# Fitting a nanobody to a cyanobacterial helix-turn-helix protein

The target is a helix-turn-helix domain protein from Cyanophyceae: MSISEHTNLPQEQETLASFVQRVRASLGLSQHEVALKAGIHLQSLGKIERGLTSRLNYKTLNGLALALQTPVEYLDAVSKGLPLAATTELKFCPHCWTPGTAPDPLWTHARAKFCCFCGFQLINRCPSCSEPISSMKFRFCPFCGCSYKAKTTAG

The binder starts as this nanobody: EVQLVESGGGLVQPGGSLTLSCAASGFTISNMILAWYRQAPGKKRELVAGINTGGITVYMDSVKGRFTISRDNAKNSVYLQMNSLRAEDTAVYYCAAIRLSGFYFEYWGQGTLVTVSS

Residues are numbered sequentially along each chain, not by an antibody scheme. Every structure and binding outcome here comes from a computer prediction, and none is measured.

The starting site is a short stretch of target helix, H32 to K37. The nanobody gathers I33 (CDR1), L47 (framework) and V58 (CDR2) around the target's hydrophobic L36. Its framework Y37 hydrogen-bonds to target E33, and its L100 (CDR3) rests against target K37. Each candidate is made from the baseline, the best design so far, and compared with it.

## E106->S

What happens when a CDR3 glutamate becomes serine?

Prediction: E106->S scores below the baseline and is dropped. The glutamate only grazes target K37, yet the serine variant has no reliable pose. Losing a negative charge near that lysine may be the reason.

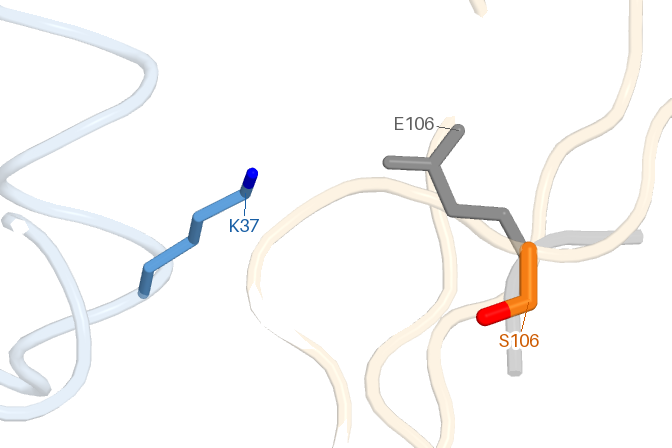
E106->S overlaid on the earlier pose beside target K37, with the old side chain gray, the new one orange and the target blue. These views use one predicted model apiece and draw its polar contacts as dashes; the discussion ignores those that don't recur across predictions.

## I56->L + Y59->V

How does CDR2 respond to a reshaped hydrophobic side chain and the removal of a ring?

Prediction: I56->L + Y59->V scores above the baseline and replaces it. Binder I56 only brushes target L36 and G39, whereas leucine settles against loop residues G39 and I40. Binder position 59 gives up a backbone hydrogen bond to target H32. Leucine, branching farther from the backbone, may fit the loop better, but neither mutation is tested alone.

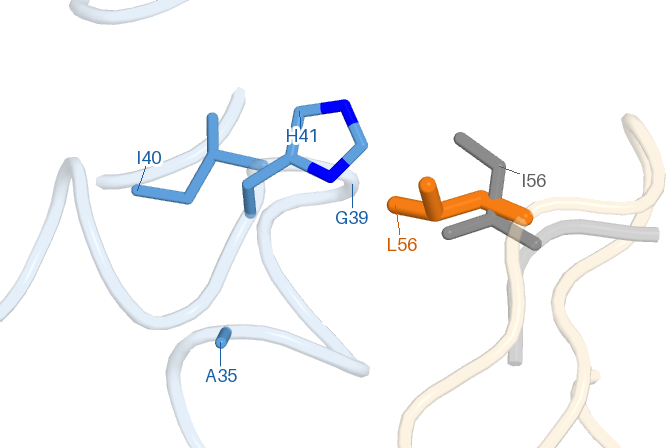
I56->L beside target A35, G39, I40 and H41.

## V58->I

What does one extra carbon do at this CDR2 position?

Prediction: V58->I scores below the baseline, so valine stays. Valine fits against target H32, A35 and L36, while with isoleucine the binder cannot be placed with confidence. Both are hydrophobic and beta-branched, which suggests that space is the limit.

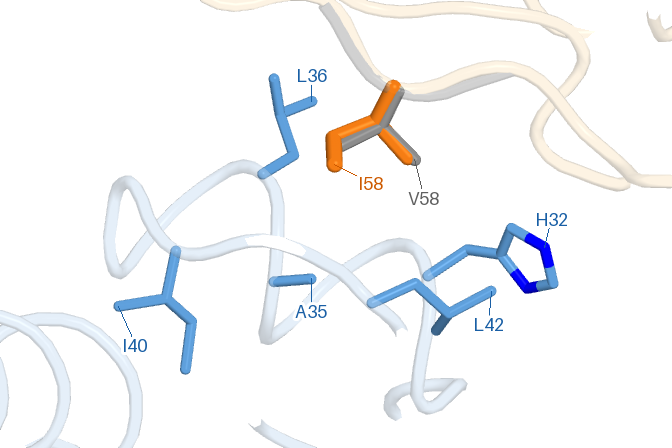
V58->I overlaid on the earlier pose, with target H32, A35, L36, I40 and L42.

## I51->F + L56->A + V58->F

What if CDR2 gains two aromatic rings while its leucine shrinks?

Prediction: I51->F + L56->A + V58->F scores far below the baseline, and no dependable pose emerges. In the baseline, binder I51 skims target L36, V58 meets the helix and L56 covers target G39 and I40. The rings may crowd the helix, and alanine may fall short of the loop.

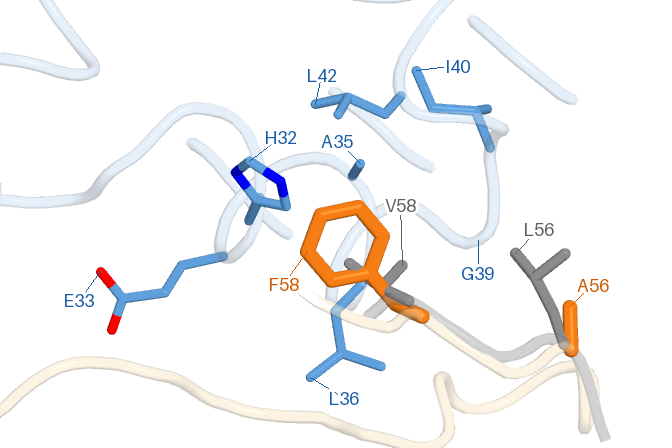
V58->F and L56->A overlaid on the earlier pose, with target H32, A35, L36, G39 and I40.

## I33->Y + A35->I + G102->L

How do larger side chains fare in CDR1 and CDR3?

Prediction: With I33->Y + A35->I + G102->L, the candidate scores far below the baseline. Beforehand, binder I33 lies against target L36 and K37, binder A35 lightly touches that same leucine, and G102 has no steady partner. Afterward the pose is uncertain, possibly because CDR1 is too bulky to sit against the helix.

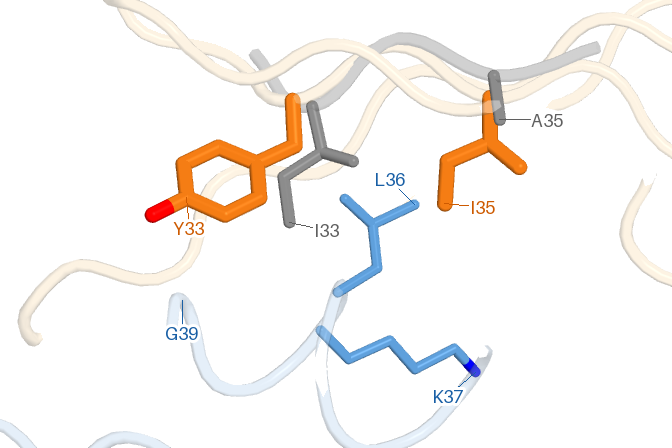
I33->Y and A35->I near target L36, K37 and G39.

## L56->E + V58->K + L100->Y

What comes of putting charges in CDR2 and a tyrosine in CDR3?

Prediction: L56->E + V58->K + L100->Y scores far below the baseline, with no convincing pose. All three original side chains make packing contacts: L56 with target G39 and I40, V58 with the helix, and L100 with target K37. Burying charges at the first two spots is probably costly, though the tyrosine may contribute.

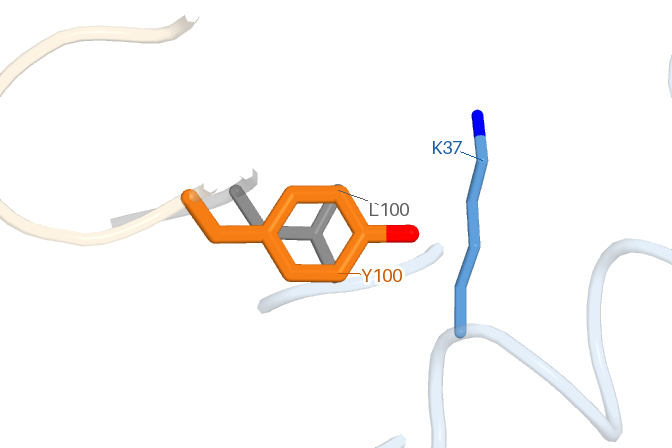
L100->Y overlaid on the earlier pose beside target K37.

## F103->G

What follows from removing a CDR3 side chain altogether?

Prediction: F103->G scores above the baseline and is carried forward. Phenylalanine has no steady contact, and glycine only skims target C96, T98 and W107. The neighbors change more: binder S101 and the backbone of G102 now hydrogen-bond to target D104, and the backbone of binder Y104 bonds to target T98. Glycine's small size and flexibility probably let the loop settle onto this second patch.

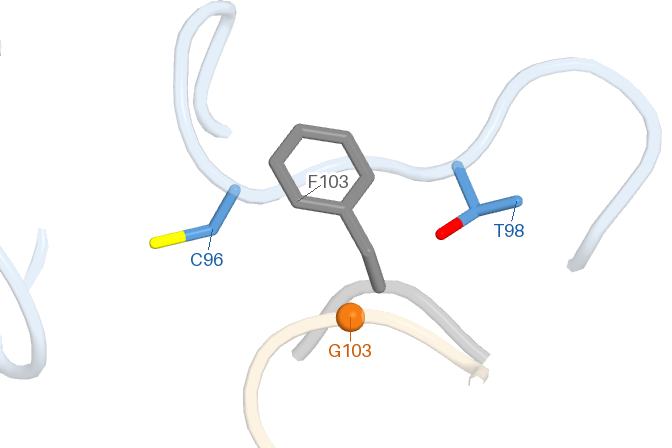
F103->G near target C96 and T98, with the old binder overlaid on the new pose.

## G50->L + V58->I + Y104->Q

How does added CDR2 bulk combine with a glutamine in CDR3?

Prediction: G50->L + V58->I + Y104->Q scores far below the baseline and leaves the pose unresolved. In the baseline, binder G50 grazes target L36, V58 meets target H32 and L36, and Y104 lies against target Q69 and T101. V58->I is already unfavorable alone, and crowding at 50 or losing the tyrosine ring may add to the cost.

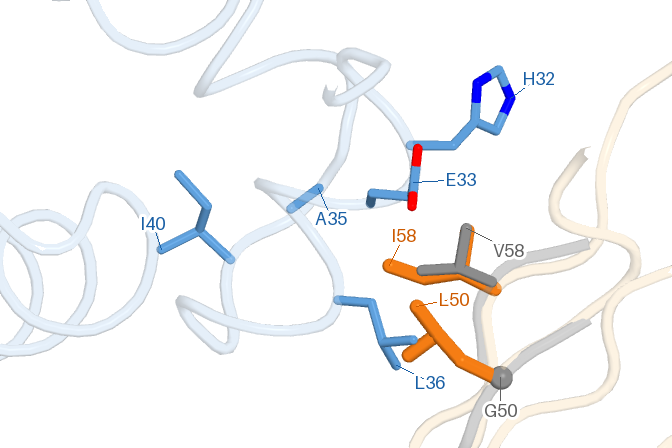
V58->I and G50->L overlaid on the earlier pose, with target H32, E33, A35, L36 and I40.

## I98->F + G103->V

What do two larger hydrophobic residues do to CDR3?

Prediction: The pair I98->F + G103->V scores far below the baseline. Phenylalanine makes fuller contact with target K37, and valine with target C96. However, the hydrogen bonds from binder S101 to target D104 and from binder Y104 to target T98 disappear. The added packing apparently cannot replace the arrangement that glycine allows.

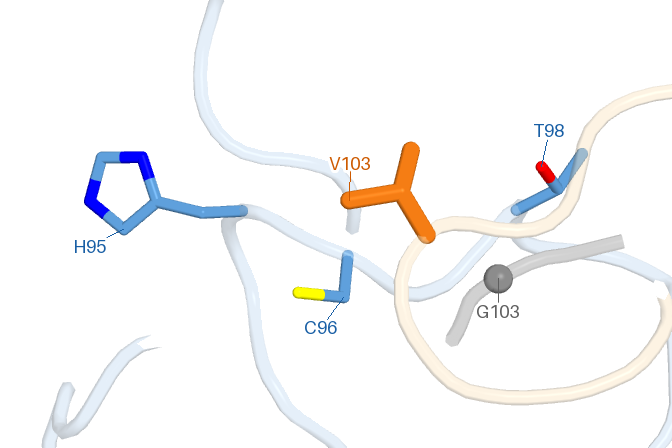
G103->V beside target H95, C96 and T98.

## S101->L + G103->L

What if two small CDR3 residues become leucines?

Prediction: S101->L + G103->L scores far below the baseline. Binder L101 trades serine's bond to target D104 for contact with target L66, while L103 finds no steady partner. Binder L100 loses its own contact with L66, and G102 its bond to D104. The leucines seem to displace more than they add.

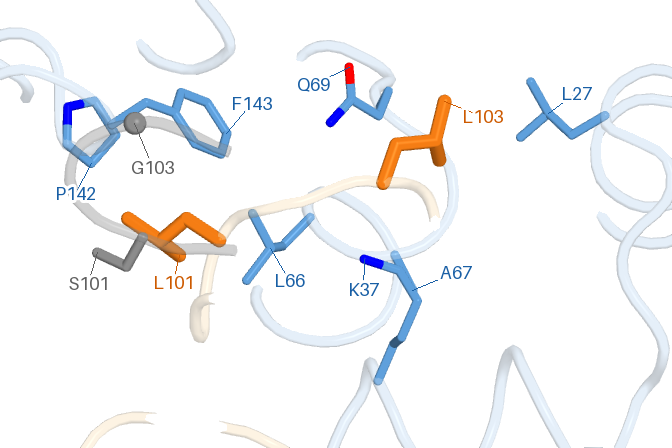
S101->L and G103->L, with the old binder overlaid on the new pose, among target residues including K37, L66, Q69 and F143.

## G50->R

How does arginine fare in place of a CDR2 glycine?

Prediction: G50->R scores far below the baseline. Glycine sits just within reach of target L36, and the arginine variant yields no trustworthy pose. There is probably little room here for a long side chain, which also fits the earlier candidate containing G50->L.

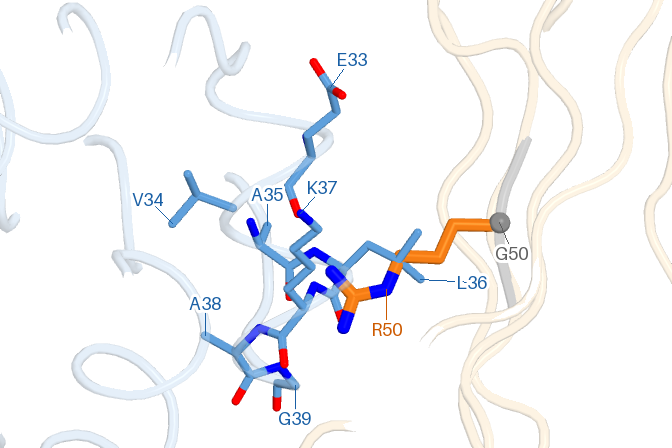
G50->R overlaid on the earlier pose, with target residues E33 through G39.

## S101->R

And what does arginine do in place of the CDR3 serine?

Prediction: S101->R scores about level with the baseline, which keeps serine. Arginine replaces the hydrogen bond to target D104 with a salt bridge and lies against target L66, L106 and F117. The chemistry looks complementary, and the contacts do not explain the lack of a gain.

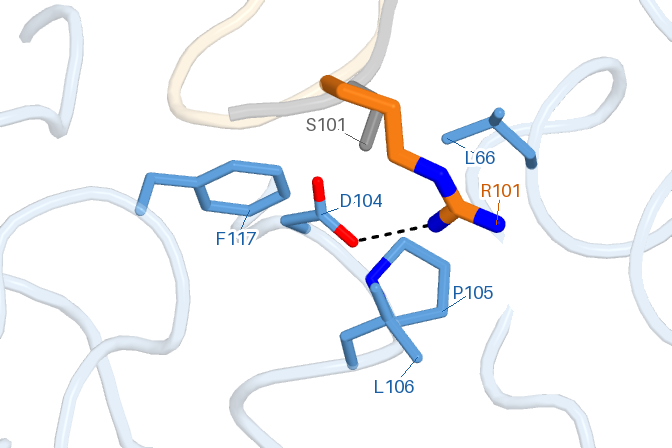
S101->R with target L66, D104, P105, L106 and F117.

## V59->A + G102->N

What results from trimming a CDR2 valine and giving a CDR3 glycine an amide?

Prediction: V59->A + G102->N scores below the baseline. Binder position 59 still just brushes target H32, but the pose shifts. Binder positions 101 and 102 lose their bonds to target D104, Y104 its bond to target T98, and V58 its packing with target H32. Asparagine may alter the loop's shape, though its effect is not isolated.

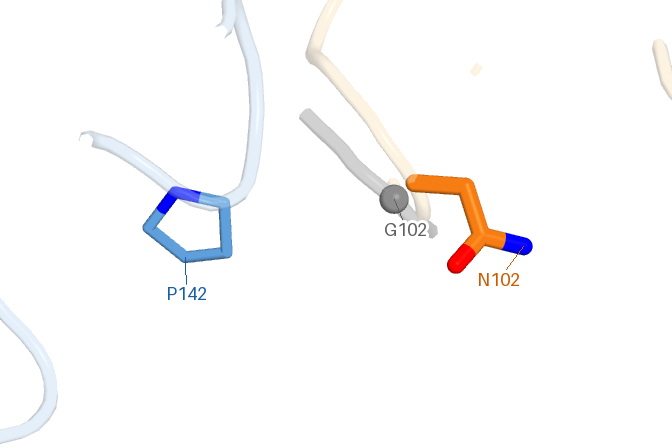
G102->N near target P142, with the old binder overlaid on the new pose.

## I33->Q

What happens when the CDR1 isoleucine turns polar?

Prediction: On its own, I33->Q scores far below the baseline. Isoleucine presses against target L36 and K37, whereas the glutamine variant has no well-defined placement. A leucine and the carbon stem of a lysine probably call for a compact, nonpolar partner.

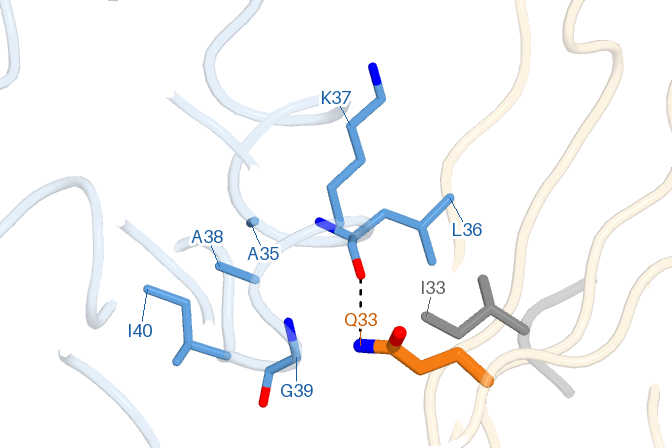
I33->Q with target residues A35 through I40.

## S101->Y

How does CDR3 respond when a hydroxyl moves to the tip of a ring?

Prediction: S101->Y scores far below the baseline. Tyrosine leans on target L66 instead of bonding to target D104, and binder Y104 loses both its bond to target T98 and its packing with target T101. Unlike flexible arginine, the rigid ring may be unable to fit without disturbing the loop.

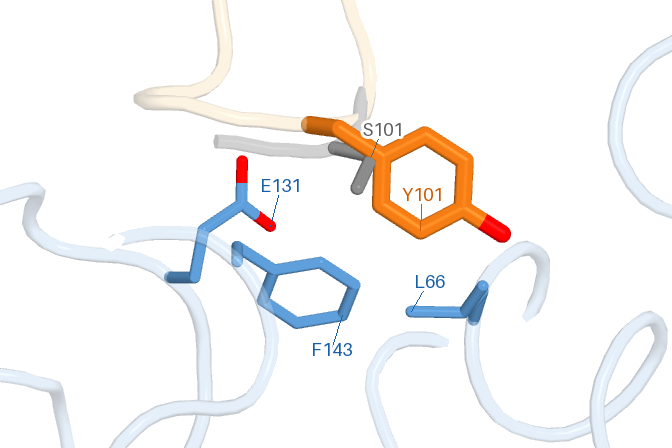
S101->Y with target L66, E131 and F143, the old binder overlaid on the new pose.

## S101->A + G102->R

What if arginine goes one position farther along CDR3, next to an alanine?

Prediction: Together, S101->A + G102->R score below the baseline. Binder R102 keeps the backbone bond to target D104 and adds contact with target F117. Alanine lacks the hydroxyl with which serine bonds to D104, a loss that may outweigh the new contact.

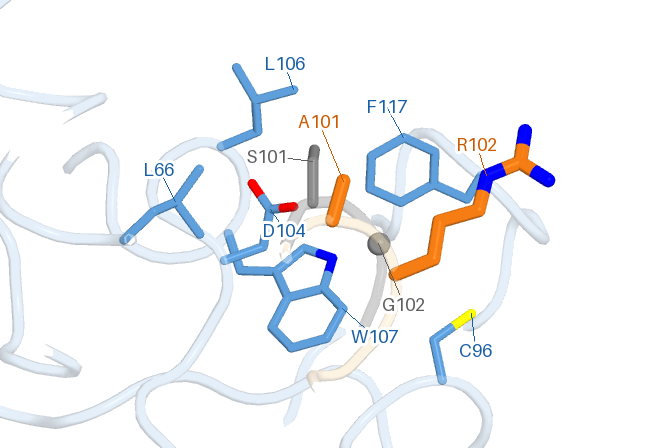
S101->A and G102->R with target L66, C96, D104, L106, W107 and F117.

## S101->V + G103->E

How do a branched residue and an acid fare in this loop?

Prediction: S101->V + G103->E scores below the baseline. The pose shifts, and neither new residue makes steady contact. The loop loses its hydrogen bonds to target D104 and T98, and its packing with target T101. Valine's side chain cannot donate a hydrogen bond, and glutamate may be repelled by the target's aspartate.

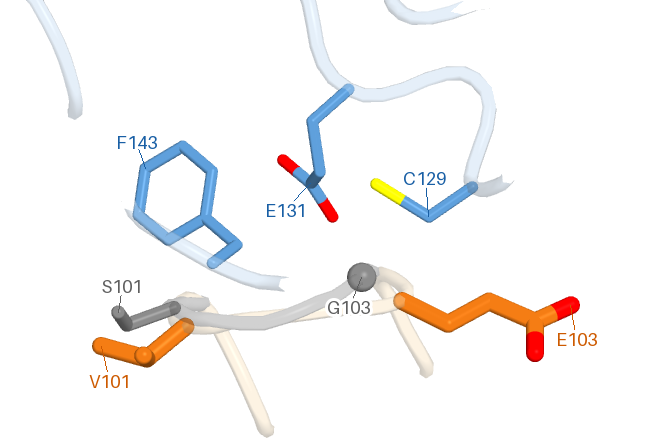
S101->V and G103->E with target C129, E131 and F143, the old binder overlaid on the new pose.

## I33->V + T57->I + S101->R

What happens when arginine at 101 joins modest changes in CDR1 and CDR2?

Prediction: I33->V + T57->I + S101->R scores above the baseline and takes its place. Binder V33 keeps its packing with target L36 but not K37, and position 57 has no steady contact before or after. R101 forms the salt bridge to target D104 and rests on target L66 and F117.

Binder N52 also gains hydrogen bonds to the backbone of target L36 and K37, plus contact with target G39. Perhaps the smaller valine lets it approach. Since S101->R alone scores level, its companions probably matter, but their shares cannot be separated.

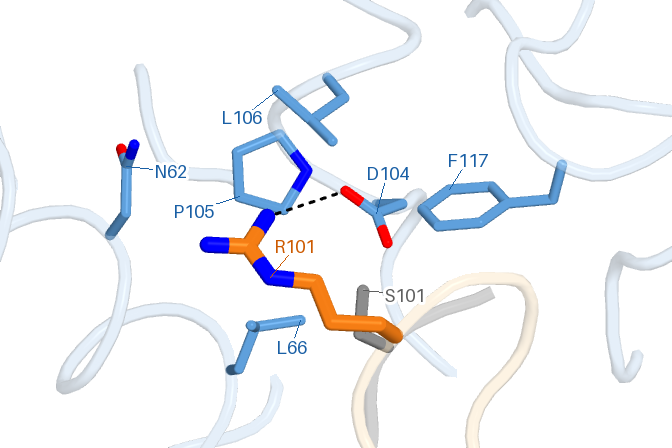
S101->R with target N62, L66, D104, P105, L106 and F117.

## The design with I33->V + I56->L + T57->I + Y59->V + S101->R + F103->G

The best design overall carries these six mutations: EVQLVESGGGLVQPGGSLTLSCAASGFTISNMVLAWYRQAPGKKRELVAGINTGGLIVVMDSVKGRFTISRDNAKNSVYLQMNSLRAEDTAVYYCAAIRLRGGYFEYWGQGTLVTVSS

It scores far above the starting nanobody, and its interface is predicted with moderate confidence.

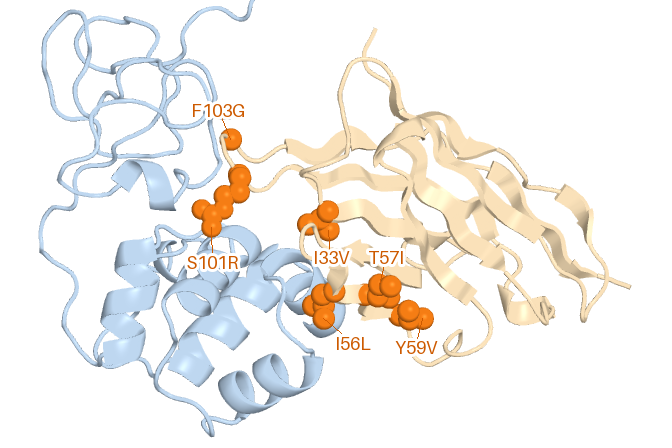
The final complex, with the target pale blue, the binder pale orange and the side chains that differ from the start as orange spheres.

## What this target wants from a binder

Around target L36, the predictions favor compact hydrophobic residues: valine or isoleucine at binder position 33, leucine at 47 and valine at 58, with glycine leaving room at 50. Binder L56 extends this surface over target G39, I40 and H41. Polar contacts border it, with binder Y37 bonding to target E33, N52 to the helix backbone, and Y104 and E106 to target K37, the glutamate through a salt bridge.

At the second patch, they favor a CDR3 that can hydrogen-bond to target D104 and T98. That means serine or arginine at binder position 101, glycines at 102 and 103, and Y104 lying against target Q69 and T101.

The predictions disfavor extra bulk or charge at binder positions 50 and 58, glutamine at 33, and hydrophobic or aromatic replacements at 101 and 103. In this loop, they consistently favor keeping the hydrogen bonds over trading them for more packing.